Interviewer: One glutamine, on a loop of this RelE family toxin, is surrounded by side chains from our nanobody. Here are the two chains.

The target: MRIISQKKIKDFYGLPQYEQAKIPLQQWYYTIRNRDYRSFAQILVDFGDTVREKGLYVFSIGEGKYKVAASIYFDTGCVYVRFVGSASDWEALLDERDVKRTI

The starting nanobody: QVQLQESGGGLVQAGGSLRLSCTTSGFLSRRTQISWFRQAPGEEREFVGAITWKGGTTDYADSVEGRFTISRDNAKNTFYLQMNSLKTEDTAVYYCARLTLILTGEFTFTYEYVWGQGTQVTVSS

Modelled complex:
């Protein structure tokens, strides 16, 4: 799959407290880059904890410490990285959106 | 302007305990974390642990897990690092930092750090 862009990944593990995220995120990047997924079912073979949330594919990385959320277009083979962050930052973003929609 | 103030550093014998405090000014949100770092002489700054605004999510470096605990005073903008079973290797300047995720779009964001000035912890044998 073609990944757009590695910059969000590098910006995240460049943070002082997330340097340990480099290796597991690079493993995710390399795996996705070197495979041609045609469906969500094929992704789940390699990334069994991946879920669909808010129209995104959400990957759990580094034993669940980190999240990568992406738009995936199987017909063009493109992966657009929308979020790279800690699991707690992802939950905080989801909570804010859900509170705004409820009110 | 957000400001952080550390306190509670000092000299302690190995096997002892010490509690550091971090007081932050300004508004805390669910996108804010308080983190502890340390830096020994001639070494790079090392992550120690973090606590979220909700106070329920804590993460610790492997080197301190089981010995250090991060907590929050529910009534104040004050955070604590309780350090137990201290070792000489824990000797460092300890910093608290405020990490805020600033939204620039629906899922577009940046991170902002605000750093404290640090407090010295010295563990003698």
């Amino acid at each position: 799959m073609r990944i757009i862009s590695q910059k969000k990944i590098k910006d995240f593990y460049g943070l002082p407290q997330y340097e340990q995220a480099k290796i597991p995120l690079q493993q995710w990047y390399y795996t996705i880059r070197n495979r041609d997924y045609r469906s969500f079912a094929q992704i789940l073979v390699d990334f069994g904890d991946t879920v669909r949330e808010k129209g995104l594919y959400v990957f759990s990385i580094g034993e669940g410490k980190y999240k990568v959320a992406a738009s995936i277009y199987f017909d063009t083979g493109c992966v657009y990285v929308r979020f790279v962050g800690s699991a707690s930052d992802w939950e905080a973003l989801l909570d804010e959106r859900d509170v705004k929609r409820t009110i | 302007q957000v400001q952080l103030q550390e306190s509670g550093g000092g000299l302690v014998q190995a096997g002892g305990s010490l509690r550091l405090s971090c007081t932050t000014s300004g508004f805390l949100s669910r996108r804010t974390q308080i983190s502890w770092f340390r830096q020994a002489p001639g070494e790079e700054r090392e992550f120690v642990g973090a606590i979220t605004w909700k106070g329920g999510t804590t993460d610790y470096a492997d080197s301190v897990e089981g010995r250090f605990t991060i907590s929050r005073d529910n009534a104040k903008n004050t955070f604590y690092l309780q350090m137990n079973s201290l070792k000489t290797e824990d000797t460092a300047v300890y910093y608290c930092a405020r990490l805020t995720l600033i939204l620039t779009g629906e899922f577009t964001f940046t991170y902002e750090y605000v750093w404290g000035q640090g407090t010295q912890v010295t563990v003698s044998s």

How do they meet?

Designer: Every structure and binding effect here is computed, not measured. Numbering runs sequentially along each chain, with no antibody scheme. That glutamine is target Q17, hydrogen-bonded by binder Q33, S35 and Y113. The nanobody's CDR3 loop spreads across target strand residues L56 and F83 and the helix bearing D89, L93 and R97, which CDR1 also reaches.

Interviewer: Take that nanobody as the parent, our best so far. Is complex formation favoured or disfavoured by F107R/Y111K?

Designer: Strongly disfavoured, in the prediction. Parent F107 lies against target L56, W90 and R97, while Y111 covers target F12 and L15 and hydrogen-bonds to D89. The variant has no reliable pose. Putting two charges on largely nonpolar surfaces is a plausible cause.

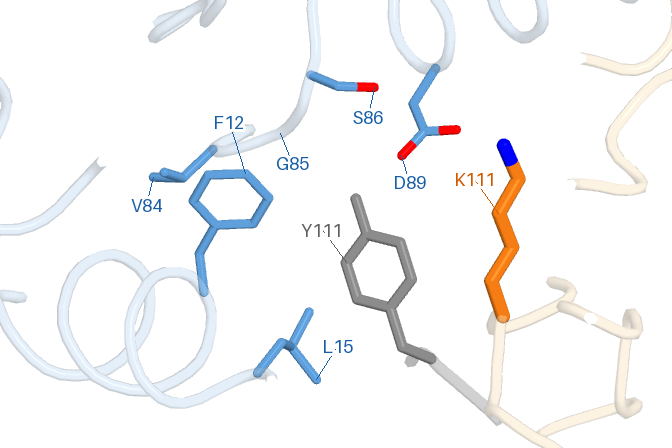
Y111K, laid onto the parent's pose near target F12, L15 and D89, with the old side chain gray, the new orange and the target blue. These views use one predicted model apiece and draw its polar contacts as dashes; the discussion ignores those that don't recur across predictions.

Interviewer: Is binding gained or reduced with E106W/Y113L?

Designer: Predicted binding is gained, so this becomes the parent. E106 has no steady partner, and W106 only grazes target R82. L113 rests on target L15, giving up the tyrosine's P16 contact and Q17 hydrogen bond. Binder L99, L101 and F109 also gain nonpolar contacts, which may explain the improvement.

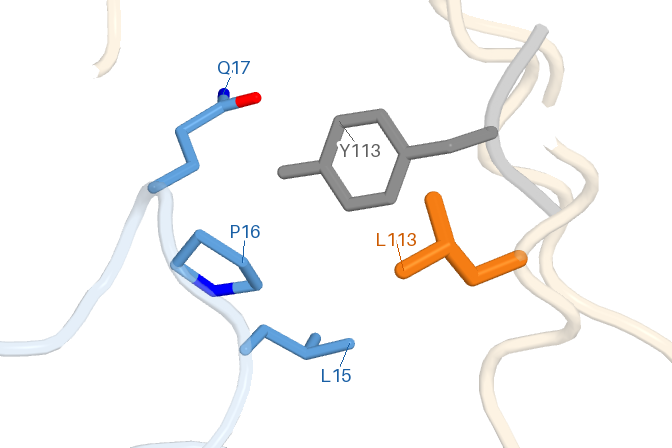
Y113L beside target L15, P16 and Q17.

Interviewer: In which direction does S35N/Y111D push binding?

Designer: Sharply downward, as modelled. Parent S35 hydrogen-bonds to target Q17, and Y111 to target D89 and the S86 backbone. No dependable complex emerges for the variant. Aspartate would probably repel D89 while leaving target F12 and L15 uncovered, though the asparagine may contribute.

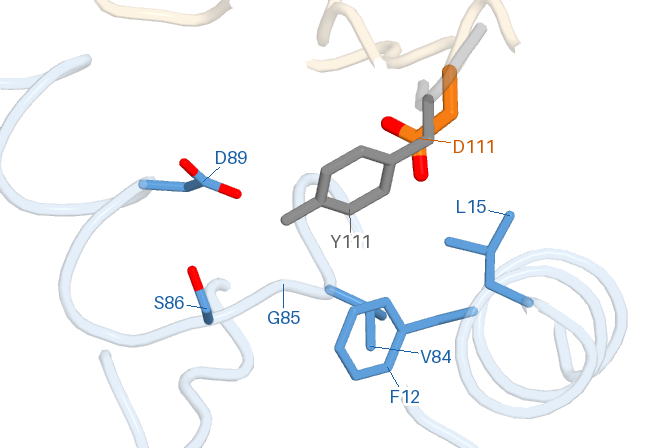
Y111D, laid onto the parent's pose near target F12, L15, S86 and D89.

Interviewer: Is the nanobody a worse binder than its parent after L101R/L113I?

Designer: Yes, it is predicted to bind far worse. Parent L101 sits against target F83 and D89, and L113 against target L15. The variant cannot be placed with confidence. Arginine might seem a good partner for D89, but it may not fit the leucine's space.

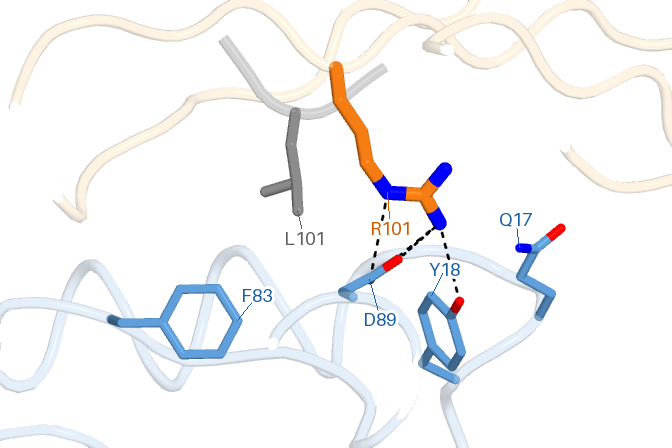
L101R among target Q17, Y18, F83 and D89.

Interviewer: After R31F/L103I, does it bind more or less avidly?

Designer: More avidly, the prediction suggests, and both mutations carry forward. Binder position 31 trades a salt bridge with target E96 for a ring lying across A92, L93 and E96. Binder I103 reaches target L93, where leucine has no steady contact, and binder R30 gains a salt bridge with target D95. Better coverage of the helix likely helps, but neither mutation can take sole credit.

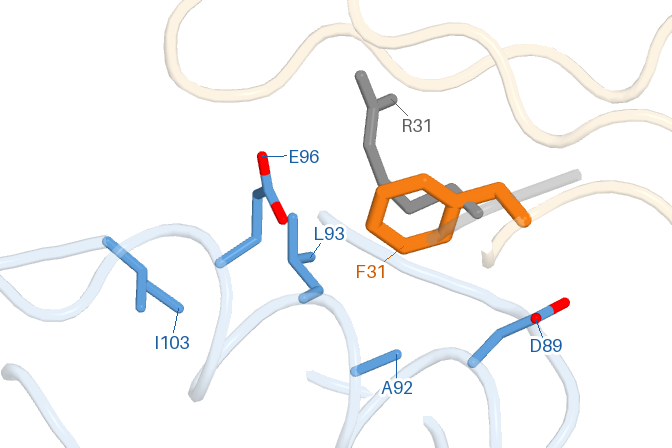
R31F near target A92, L93 and E96.

Interviewer: Is the F31N/Y111R variant worse at binding than this parent?

Designer: No, it is computed to be about equivalent, and the parent stays. N31 loses most of the ring's contact with the helix. R111 keeps target F12, loses L15, forms a salt bridge with D89 and hydrogen-bonds to the V84 backbone. The pose shifts, and these polar contacts may offset the lost packing.

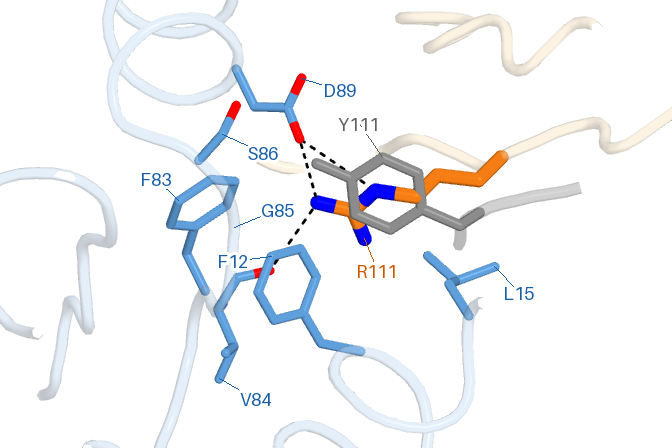
Y111R near target F12, V84 and D89.

Interviewer: Does W106E/L113I favour or disfavour the complex?

Designer: Neither; predicted formation is about the same, so the parent stands. E106 loses the tryptophan's packing against target T102 and I103, but its backbone still hydrogen-bonds to target R97. I113 touches target L15 and P16 just as leucine does. The tryptophan's extra surface appears dispensable.

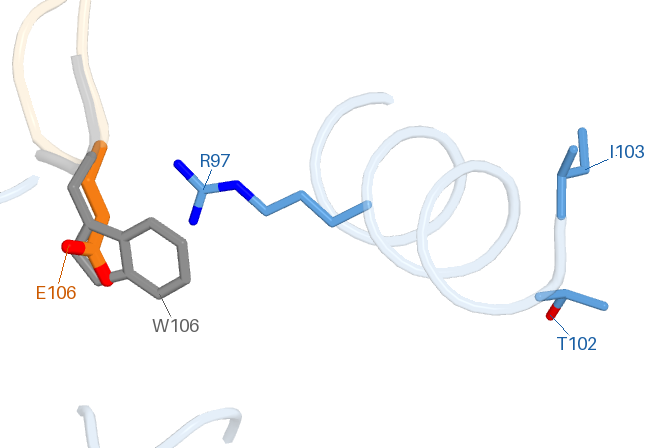
W106E beside target R97, T102 and I103.

Interviewer: Does R30Y/F31D bring a gain or a reduction in binding?

Designer: A predicted reduction. Parent R30 touches target A92 and pairs with D95 and E96, whereas Y30 finds no steady partner. D31 merely brushes target D89 and A92, losing the ring's packing. Removing a positive charge and adding a negative one probably suits this acidic helix poorly.

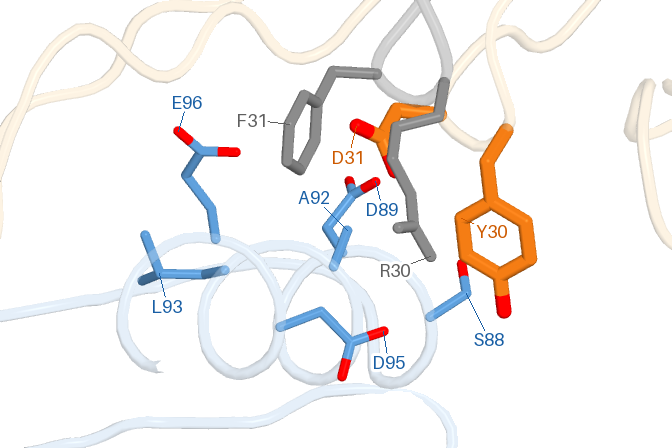
R30Y/F31D along target D89, A92, D95 and E96.

Interviewer: Which way does F31L/L101R move binding?

Designer: Steeply downward, by prediction. Parent F31 covers target A92, L93 and E96, and L101 meets target D89. The variant yields no trustworthy pose. Both variants carrying L101R behave this way, which casts suspicion on the arginine without isolating it.

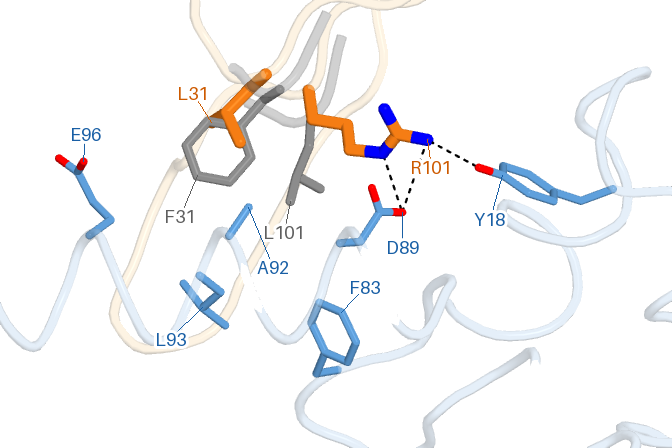
F31L/L101R near target F83, D89, L93 and E96.

Interviewer: Does R30K/L101Y leave a worse binder than the parent?

Designer: Yes, a far worse one, as computed. There is no credible pose to show what becomes of R30's salt bridges with target D95 and E96, or L101's contact with target D89. Lysine preserves the charge, so crowding by the larger tyrosine seems the likelier problem.

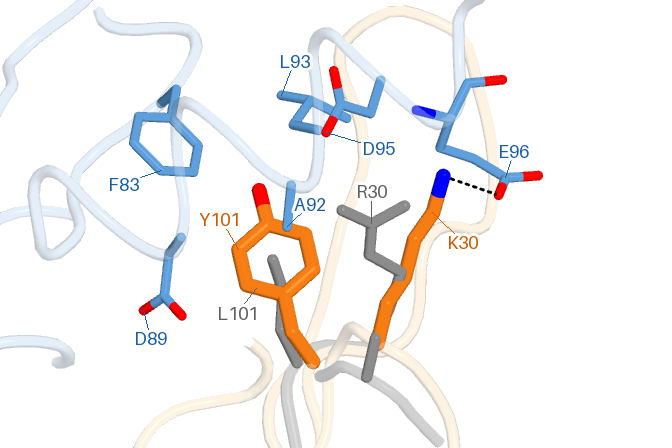
R30K/L101Y near target F83, D89, D95 and E96.

Interviewer: With W106E/L113Q, is the target bound more or less avidly?

Designer: Much more avidly, according to the prediction, and this is the new parent. E106 again sheds the tryptophan's packing and keeps the backbone bond to target R97. Q113 exchanges contact with target L15 and P16 for a hydrogen bond to Q17, and binder S35 regains its own bond to Q17. The W106E/L113I variant differs only at 113, so glutamine earns the credit, probably because its amide complements the target's.

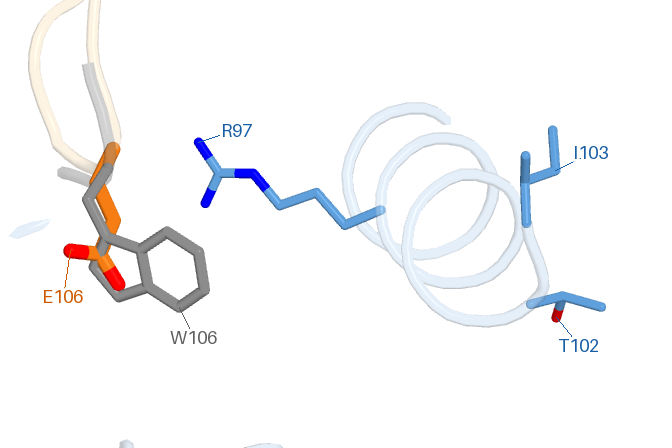
W106E with target R97, T102 and I103.

Interviewer: Is A97Y/Q113Y worse at binding than that parent?

Designer: Yes, it is expected to be far worse. Binder A97 just reaches target Q17, which Q113 hydrogen-bonds, and the variant has no convincing placement. The starting nanobody accommodates Y113, so the added bulk at binder position 97 may be what unsettles the pose.

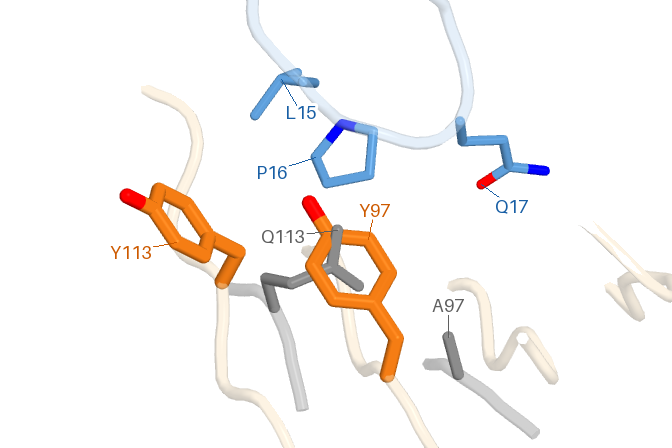
A97Y/Q113Y beside target L15, P16 and Q17.

Interviewer: Is association favoured or disfavoured by E106G/Q113Y?

Designer: Heavily disfavoured, as modelled. Y113 still hydrogen-bonds to target Q17, adds a bond to its backbone and lies against L15 and P16. G106, however, loses the backbone bond to target R97. Glycine may loosen CDR3, or tyrosine may fit less well than glutamine; the contacts alone don't explain so large a drop.

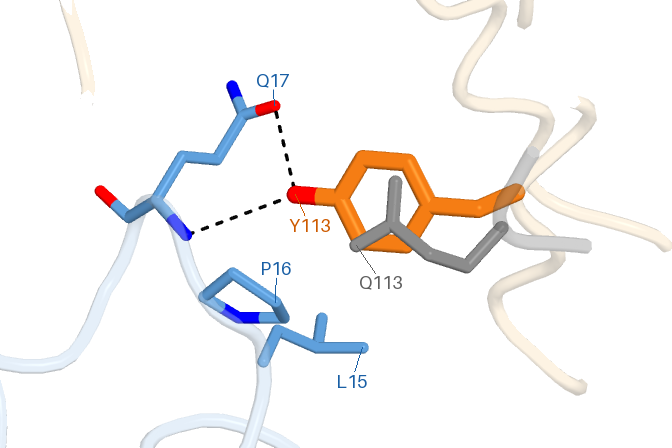
Q113Y beside target L15, P16 and Q17.

Interviewer: And with L99D/E106D, is binding gained or reduced?

Designer: Greatly reduced, in the calculation. Parent L99 nestles among target L15, Q17 and Y18, while E106 holds target R97 through its backbone. The variant's pose is uncertain. Burying a charge in place of L99 looks costlier than shortening the acid at 106, although the two aren't separated.

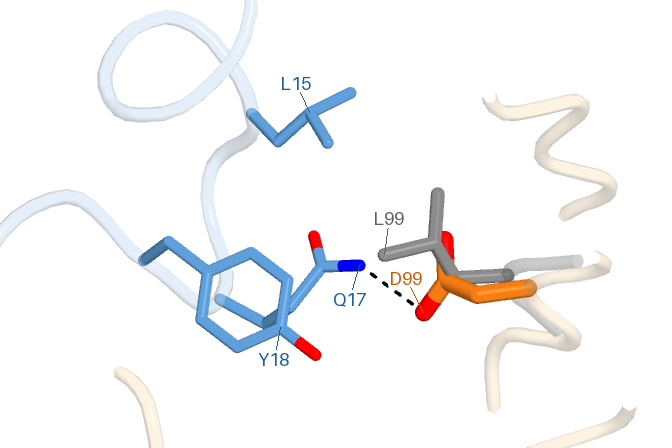
L99D among target L15, Q17 and Y18.

Interviewer: Where does T52K/G105Q push binding?

Designer: Far downward, the prediction says. K52 hydrogen-bonds to target S88, which threonine only skims. But binder positions 105 and 106 both lose their backbone bonds to target R97, and F107 leaves target K8 and L56. Glycine may permit a loop shape that glutamine resists.

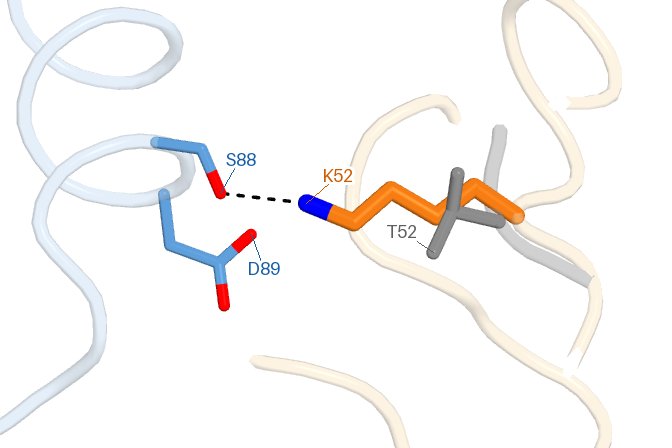
T52K near target S88 and D89, with the parent laid onto the variant's pose.

Interviewer: Is the nanobody worse than its parent after F31Y/F107L?

Designer: Yes, its modelled binding is worse. Y31 keeps target A92 and hydrogen-bonds to E96, but loses L93. L107 meets target W90, giving up the phenylalanine's contacts with L56 and R82 and its backbone bond to K8. Even these conservative mutations seem to disturb the fit.

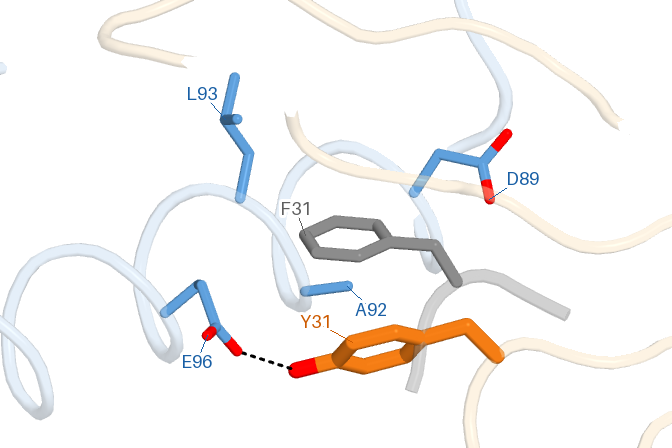
F31Y near target A92, L93 and E96.

Interviewer: Does W53R/Q113E make it bind more or less avidly?

Designer: Much less avidly, it appears from the prediction. Neither residue at binder position 53 makes steady contact. E113 keeps a hydrogen bond to target Q17 and touches P16, but binder S35 loses its bond to Q17. A charged carboxylate may suit this cluster less than an amide, though W53R could act indirectly.

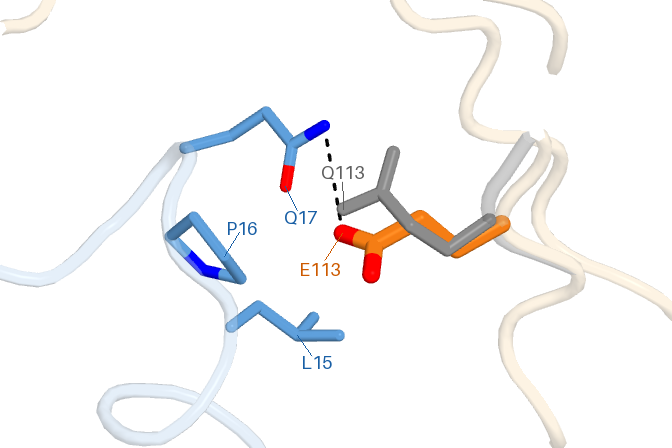
Q113E beside target L15, P16 and Q17.

Interviewer: Is the D59E/F109W variant worse at binding than the parent?

Designer: Yes, far worse by prediction. Binder position 59 only swaps a glancing contact with target K65 for one with Q20. W109 keeps target F83 but leaves L93 for K8, R82 and V84. Binder E106 loses its bond to target R97 and F107 leaves target L56, suggesting that the larger ring displaces the loop.

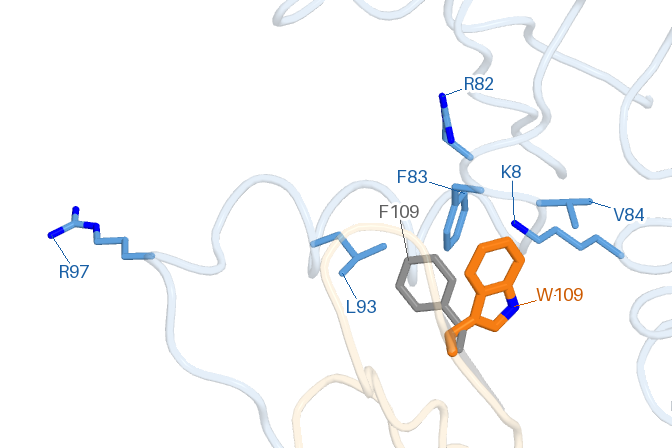
F109W among target K8, R82, F83, V84 and L93.

Interviewer: Which design comes out best overall?

Designer: The one carrying R31F/L103I/Y113Q relative to the start, with position 106 back at glutamate. It is predicted to bind far better than the starting nanobody, with a confidently modelled interface.

Its sequence: QVQLQESGGGLVQAGGSLRLSCTTSGFLSRFTQISWFRQAPGEEREFVGAITWKGGTTDYADSVEGRFTISRDNAKNTFYLQMNSLKTEDTAVYYCARLTLIITGEFTFTYEQVWGQGTQVTVSS

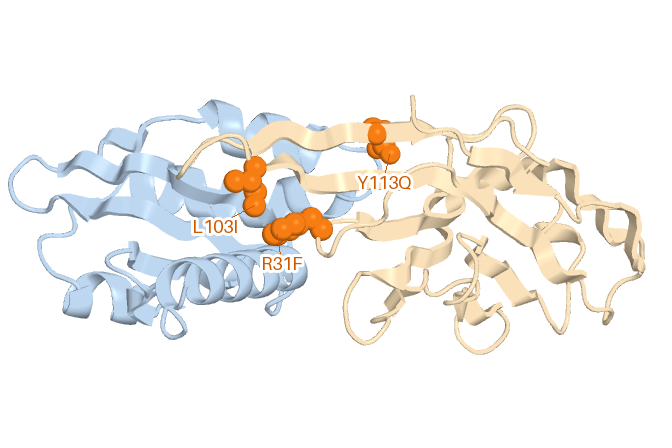
The whole final complex, with the target pale blue, the binder pale orange and the side chains of R31F/L103I/Y113Q as orange spheres.

Interviewer: What does this target want from a binder?

Designer: The predictions favour neutral hydrogen-bonding partners for target Q17, most clearly binder Q113 alongside S35, with nonpolar F37 and L99 around them. On the target helix they favour binder F31 and I103 together over L93, a leucine at 101 against D89, and probably a positive R30 near the acidic residues. Binder F107 and F109 cover the target's strands, while the backbones of G105 and E106 hold target R97. Binder Y111 covers target F12 and L15, though arginine is tolerated there in one pairing.

Most of the warnings come from paired mutations, so they are inferences. The predictions argue against acids at binder positions 31, 99, 111 and 113, against extra bulk at 97, 101 and 109, and against changes that pull the CDR3 backbone away from target R97, even when they add contacts elsewhere.